Shaping a minibinder against a bacterial DUF6933 protein

Our target is a bacterial DUF6933 domain-containing protein: MIFRLTQKLAKKVKLPKLQALPTGQNPFIDWTAHLFRAERAQYIIVTNTASLYSLIMHGRGITDDNELIQRTLAFMREYMVDDGCEFLYRRLIAPDSGIVTFAKATNRRVMGSMNELILQARFYLTERRLSVFETSQYINETPMSYLDYNNPKEAFRLLKVTE

Our starting design is a helical minibinder of 92 residues: GDELEREVDELVAALERGDDPDDLRRRVIATVRKIVQLDSAAEQYALFMQIKPGLQVSNRGGNKGLKRSVFANPEFSAMYRQISTAYAALLQ

Modelled complex:
Amino acid sequence: MIFRLTQKLAKKVKLPKLQALPTGQNPFIDWTAHLFRAERAQYIIVTNTASLYSLIMHGRGITDDNELIQRTLAFMREYMVDDGCEFLYRRLIAPDSGIVTFAKATNRRVMGSMNELILQARFYLTERRLSVFETSQYINETPMSYLDYNNPKEAFRLLKVTE
Amino acid sequence: GDELEREVDELVAALERGDDPDDLRRRVIATVRKIVQLDSAAEQYALFMQIKPGLQVSNRGGNKGLKRSVFANPEFSAMYRQISTAYAALLQ
């Protein structure tokens, strides 16, 4: 499983300087994560690199790599159960979740798309006072130019393992 | 002001009803043109974000065609970027 981190998030979880890694054959296990603020609170967005399918989590209390991994996997399972795609988690994510590799986030288009989603997340969290769970639901329905104006939820469900 | 807010409310209701897609596309673009004329970046973004959920609902039959035709429209894309950029600058 690959977690691609921005420098700020890598520092927060006390990781050394990270290297870029190529894309693997299973897009369900390739995620990019970024740290952001909304008002006085820290949040983490965890985004499937290929589909932009995104999870907003509270950043409070995540201070090392093991806590990041455990919180992300727990939230991912809970969210995907509610989103009607637990079978994708169980079949395509969970089997590879025992070994996590950290990499540098380097894809400019993915990062730009994540910044678009973060702006909306900041609005939902502060002006609408939505939960991280509700915020994740709303942003995953955003038509994205990166996805030829499909939304991240649709794109995630269409992913295929190549081999 | 109040007139634009009522226009936005009526448009949101029309999106929820699933009115004619060609009329909805024209009304969304026309209403967002008025939104970008407001002085307040916070008000612009708040009114836009009232409209956006109705555009992006994926489970209403032909709504996928509506959301794509609006979001891919060059004028709408420019206005969306303008509103978003102004809001991002406000939050810095």

Every residue we meet numbered above 100 is the target's, and the rest are the binder's. On the target's helices, Leu119, Phe123, Tyr124 and Tyr138 offer greasy surface beside polar Glu116 and Gln120, and the binder's third and fifth helices lie here. Its fourth helix meets a target loop carrying Pro143, Asp148 and Tyr149. All structures and binding effects are computed, and none has been tested experimentally.

The first trial makes the swaps Gln50Ala, Lys64Pro and Arg81Lys, and with these in place the binder is predicted to roughly match the start. Position 50 only grazes Arg128 either way, and the other two have no lasting contact. The start remains the current lead.

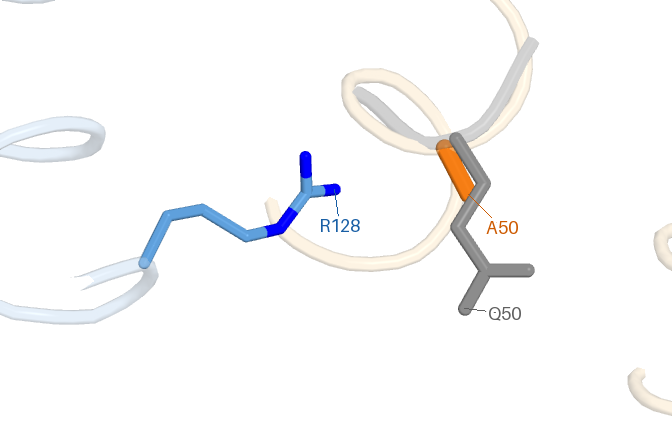
Gln50Ala beside target Arg128, with the old side chain gray, the new one orange and the target's residues blue. These views use one predicted model apiece and draw its polar contacts as dashes; the text follows the consensus of the predictions, so the two can differ.

The second trial combines Pro53Arg, Gln56Lys and Ala72Lys, which our model suggests leave recognition about the same. Lys72 gains a salt bridge to Asp148, but Arg53 gives up proline's packing on Tyr138, and Lys56 loses a hydrogen bond to that residue's backbone. Gains and losses may cancel, and nothing is kept.

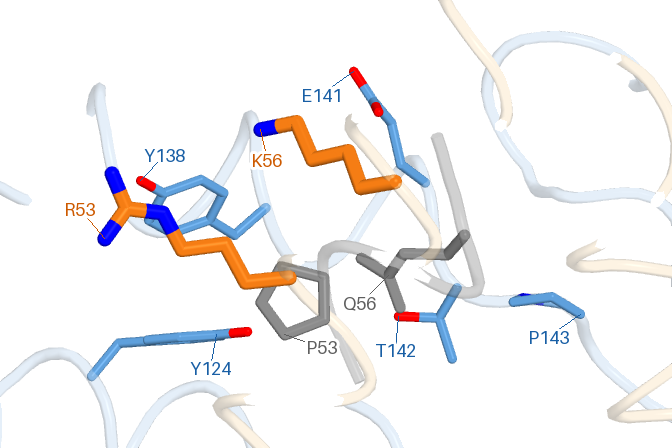
Gln56Lys and Pro53Arg, with target Tyr138 and Glu141.

Next, Lys64Leu, Ser84Gly and Leu91Val are a large predicted setback. The variant cannot be placed reliably, so we have no new contacts to read. Leu91 rests against Arg122 in the current lead; valine has less reach, and glycine may loosen the same helix.

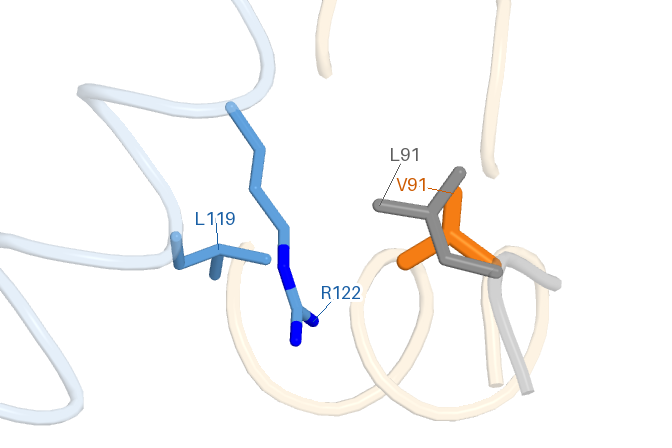
Leu91Val, with target Leu119 and Arg122.

With Tyr45Gln, Arg68Lys and Ala88Met, the binder is expected to fall far short of the current lead. No dependable complex emerges. Glutamine removes the ring covering Leu119 and Phe123, and lysine, though still positive, may not reproduce arginine's hold on both the side chain and backbone of Asp148.

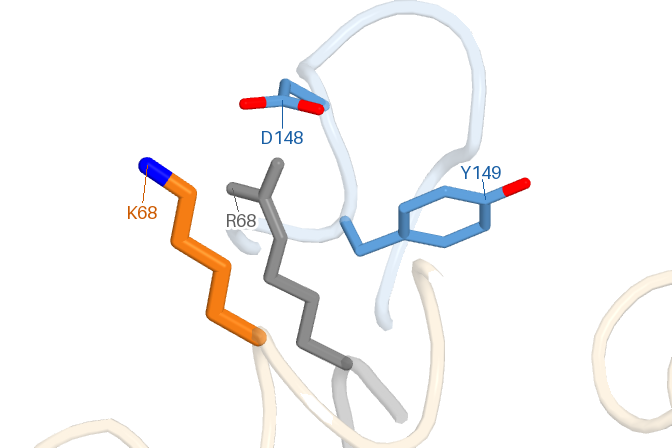
Arg68Lys, with target Asp148 and Tyr149.

The fifth trial brings Lys52Tyr, Ala72Val and Ala88Arg, and our model suggests they greatly hinder recognition. Tyr52 trades lysine's hydrogen bonds to Gln120 and Thr142 for packing on the loop and a bond to the Pro143 backbone. Val72 loses touch with Tyr149. Arg88 does gain a salt bridge to Glu116, so a new charge pair is no guarantee of progress.

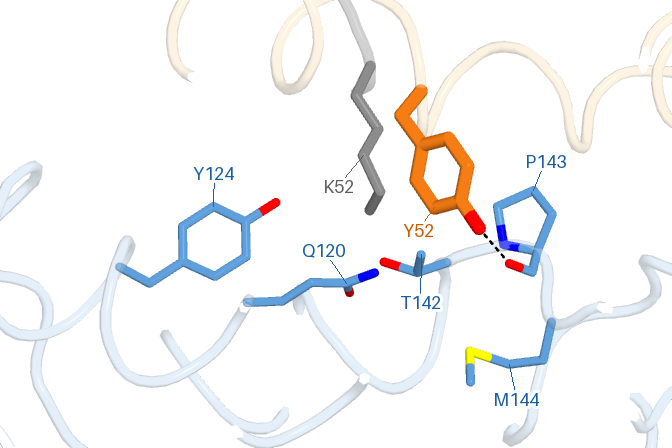
Lys52Tyr, with target Gln120, Thr142 and Pro143.

Tyr45Arg with Arg68Thr is likely a major setback, and the prediction finds no trustworthy placement. Plausibly, a charged side chain suits the greasy Leu119 and Phe123 poorly, while short, neutral threonine cannot replace the salt bridge to Asp148.

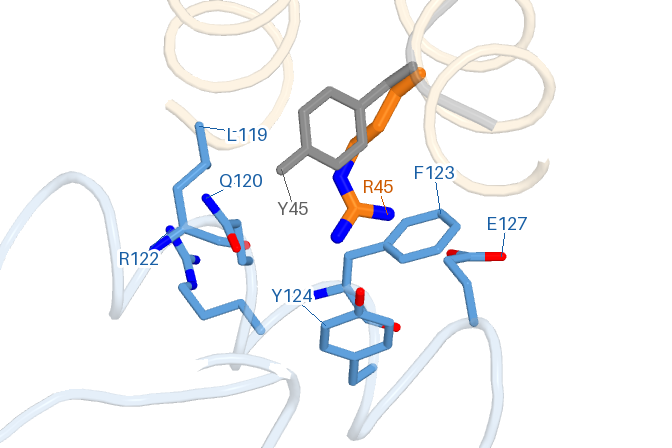
Tyr45Arg laid onto the earlier design's pose, near target Leu119 and Phe123.

Carrying Ser58Pro, Phe71Gln and Ala88Leu, the binder is predicted to underperform the current lead badly. Its position on the target is uncertain. Proline may disrupt the third helix, and glutamine takes away the ring that lies against Pro143 and Tyr149.

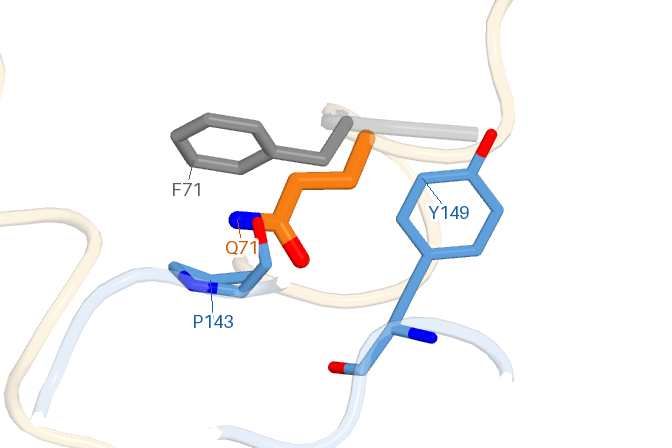
Phe71Gln laid onto the earlier design's pose, near target Pro143 and Tyr149.

The eighth trial pairs Tyr45Phe with Asn63Arg, and modeled recognition drops sharply. Phe45 still covers Leu119 and Phe123, and position 63 stays out of contact, though Gln56 loses its bond to the Tyr138 backbone. These contacts do not readily explain so large a drop.

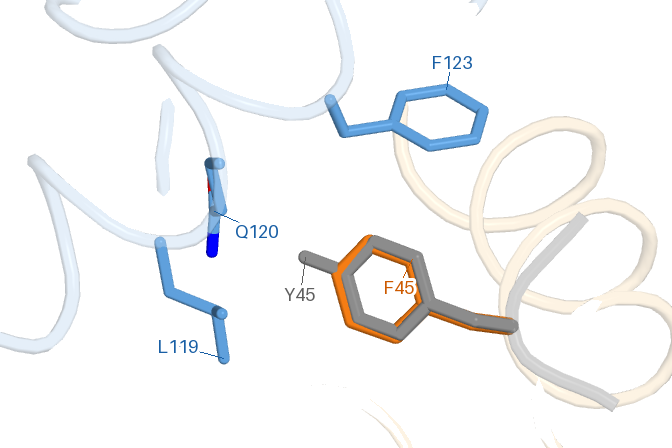
Tyr45Phe, with target Leu119, Gln120 and Phe123.

Pro53Ala, Phe71Tyr and Tyr87Phe together are a severe predicted setback. Both rings keep their partners, but Ala53 lets go of Tyr138. Elsewhere, Lys67 loses its salt bridge to Glu154 while Arg60 gains one to Glu141. We cannot pin the result on any one swap.

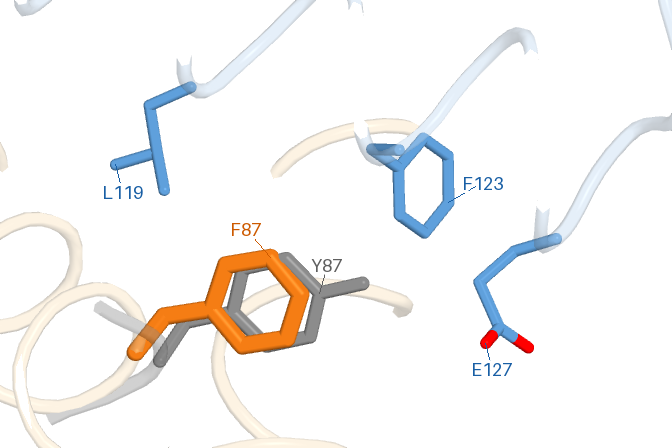
Tyr87Phe, with target Leu119, Phe123 and Glu127.

With Phe71Trp, Tyr80Ser and Tyr87Ile in place, the binder is predicted to outbind the current lead. Tryptophan lays a broader ring against Pro143 and Tyr149, and Ile87 still meets Leu119 and Phe123, but Ser80 forfeits the hydrogen bonds to Glu116 and Gln120. The whole binder shifts: Met49 leaves Phe123 and Tyr124 for Thr142, and Lys52 pairs with Glu116. The larger ring or the new seating may account for the gain. All three swaps go forward.

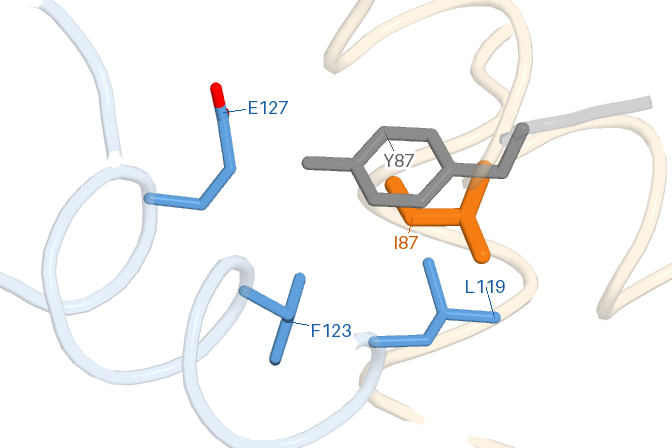
Tyr87Ile, with target Leu119, Phe123 and Glu127.

The eleventh trial adds Leu55Lys, Gln56Ile and Val57Ala, which our model suggests strongly impair recognition. In the shifted lead, Gln56 hydrogen-bonds to Asn150 and Asn151, and Val57 leans on Tyr149. Isoleucine's side chain cannot make those bonds and alanine offers less surface, which may be why no convincing complex forms.

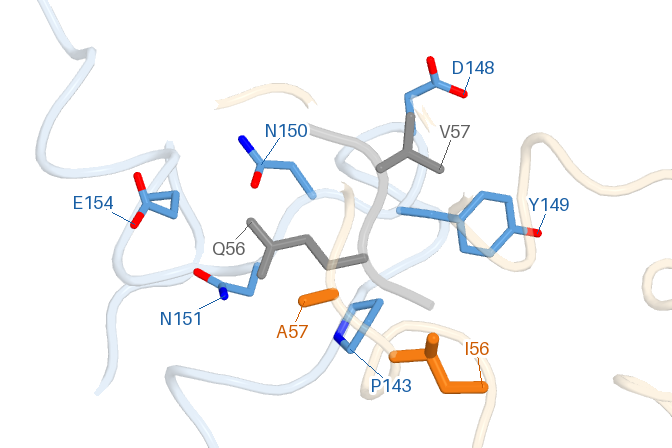
Gln56Ile and Val57Ala laid onto the earlier design's pose, near target Tyr149, Asn150 and Asn151.

Pro53Asp with Ile87Tyr is a predicted improvement. Where proline only brushes Glu141 and Pro143, aspartate forms a salt bridge with Arg128, hydrogen-bonds to Tyr124 and nestles against Tyr124 and Tyr138. A short acid seems well suited to an arginine and a tyrosine hydroxyl lying close together. The restored Tyr87 keeps isoleucine's partners, and the binder shifts again, returning Tyr45 to Leu119 and Ala46 and Met49 to Phe123. Either swap could contribute, and both join the current lead.

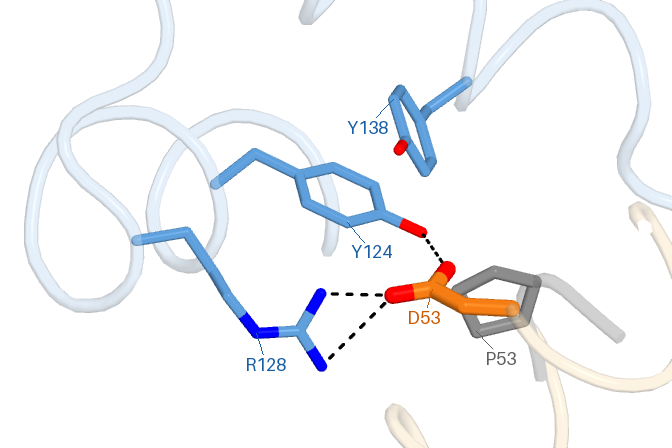
Pro53Asp, with the old binder laid onto the new pose, near target Tyr124, Arg128 and Tyr138.

Given Val57Ala, Lys67Ile and Ser80Tyr, the binder is expected to outbind the current lead. Tyr80 recovers its hydrogen bonds to Glu116 and Gln120, and Lys52 also bonds to Gln120, so this polar network may be the reason. Ile67 gives up lysine's salt bridge and hydrogen bond with Glu141 but stays against the nonpolar ring of Pro143. Position 57 has no steady contact before or after. We keep all three.

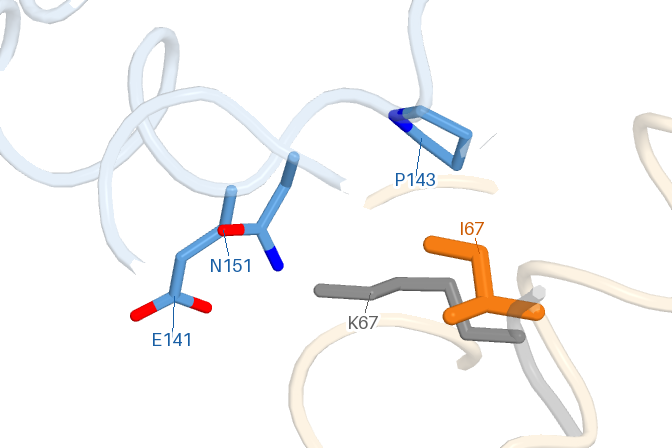
Lys67Ile, with target Glu141, Pro143 and Asn151.

The fourteenth trial makes Ala72Gly and Glu75Asp, and our model suggests little effect on recognition. Without alanine's methyl group, position 72 only skims Tyr149, so that contact seems dispensable. Position 75 stays off the interface, and the current lead stands.

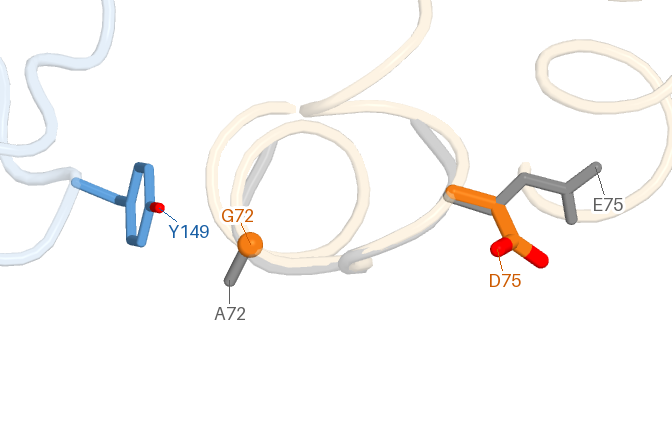
Ala72Gly and Glu75Asp, with target Tyr149.

Ala46Met, Asn59Tyr and Trp71Met are a predicted setback. Tyr59 gains hydrogen bonds to Asn151 and Glu154, yet Met46 hardly meets Phe123, where alanine packs, and Met71 holds Pro143 without Tyr149. Bulk at 46 or the missing ring at 71 may outweigh the new bonds.

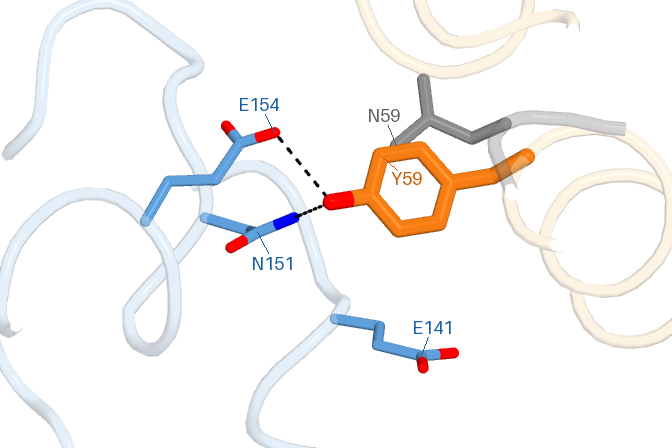
Asn59Tyr, with target Glu141, Asn151 and Glu154.

With Pro21Ala, Gln56Ala and Trp71Phe, the binder is computed to be about level with the current lead, which stays. Position 21 makes no steady contact. Ala56 loses the hydrogen bonds to Tyr138 and Glu141, and Phe71 touches Pro143 alone. Those losses seem affordable, perhaps offset by new packing of Asp53 on Tyr124 and Arg60 on Glu141.

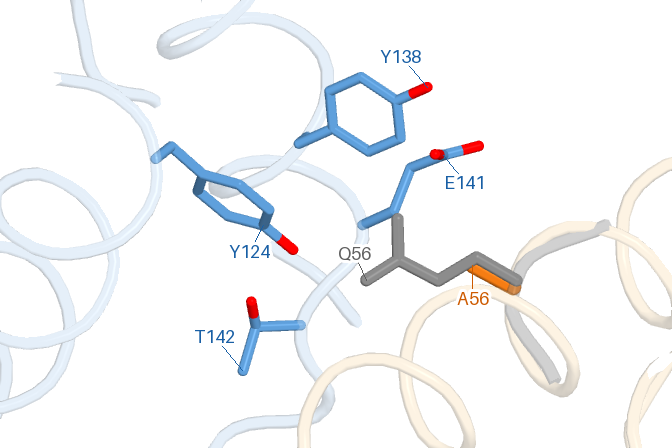
Gln56Ala, with target Tyr138 and Glu141.

The best design overall is therefore that of the thirteenth trial: GDELEREVDELVAALERGDDPDDLRRRVIATVRKIVQLDSAAEQYALFMQIKDGLQASNRGGNKGLIRSVWANPEFSAMYRQISTAYAALLQ

It carries Pro53Asp, Val57Ala, Lys67Ile and Phe71Trp, with Tyr80 and Tyr87 each swapped out and brought back. It is predicted to bind far better than the start, through a confidently modeled interface.

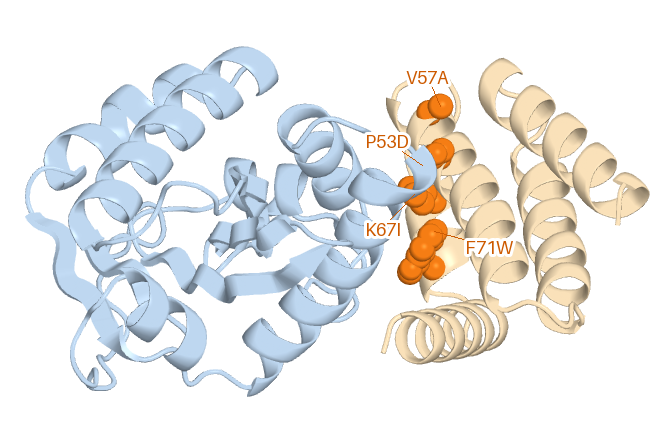
The final complex, with the target pale blue, the binder pale orange and side chains that differ from the start as orange spheres.

So what does this target want? Since the swaps come in groups, each preference is an inference. Over Leu119 and Phe123, the predictions favor a nonpolar cover made of Tyr45, Met49 and Tyr87, with small alanines at 46 and 88. Beside it they favor matched polar partners: Tyr80 for Glu116 and Gln120, Lys52 for Gln120, Tyr124 and Thr142, and an acid at 53 for Tyr124 and Arg128. Along the target's loop, they favor tryptophan or phenylalanine at 71 and isoleucine at 67 against Pro143, with Arg68 holding Asp148. Positions 56 and 72 look more forgiving in the final arrangement.

The predictions argue against replacing Tyr45, even with phenylalanine, disturbing Lys52 or Arg68, or enlarging Ala46 or Ala88, since every variant doing so fares worse. They also counsel caution with helix breakers at 58 and 84, and with trading established packing for extra polar contacts.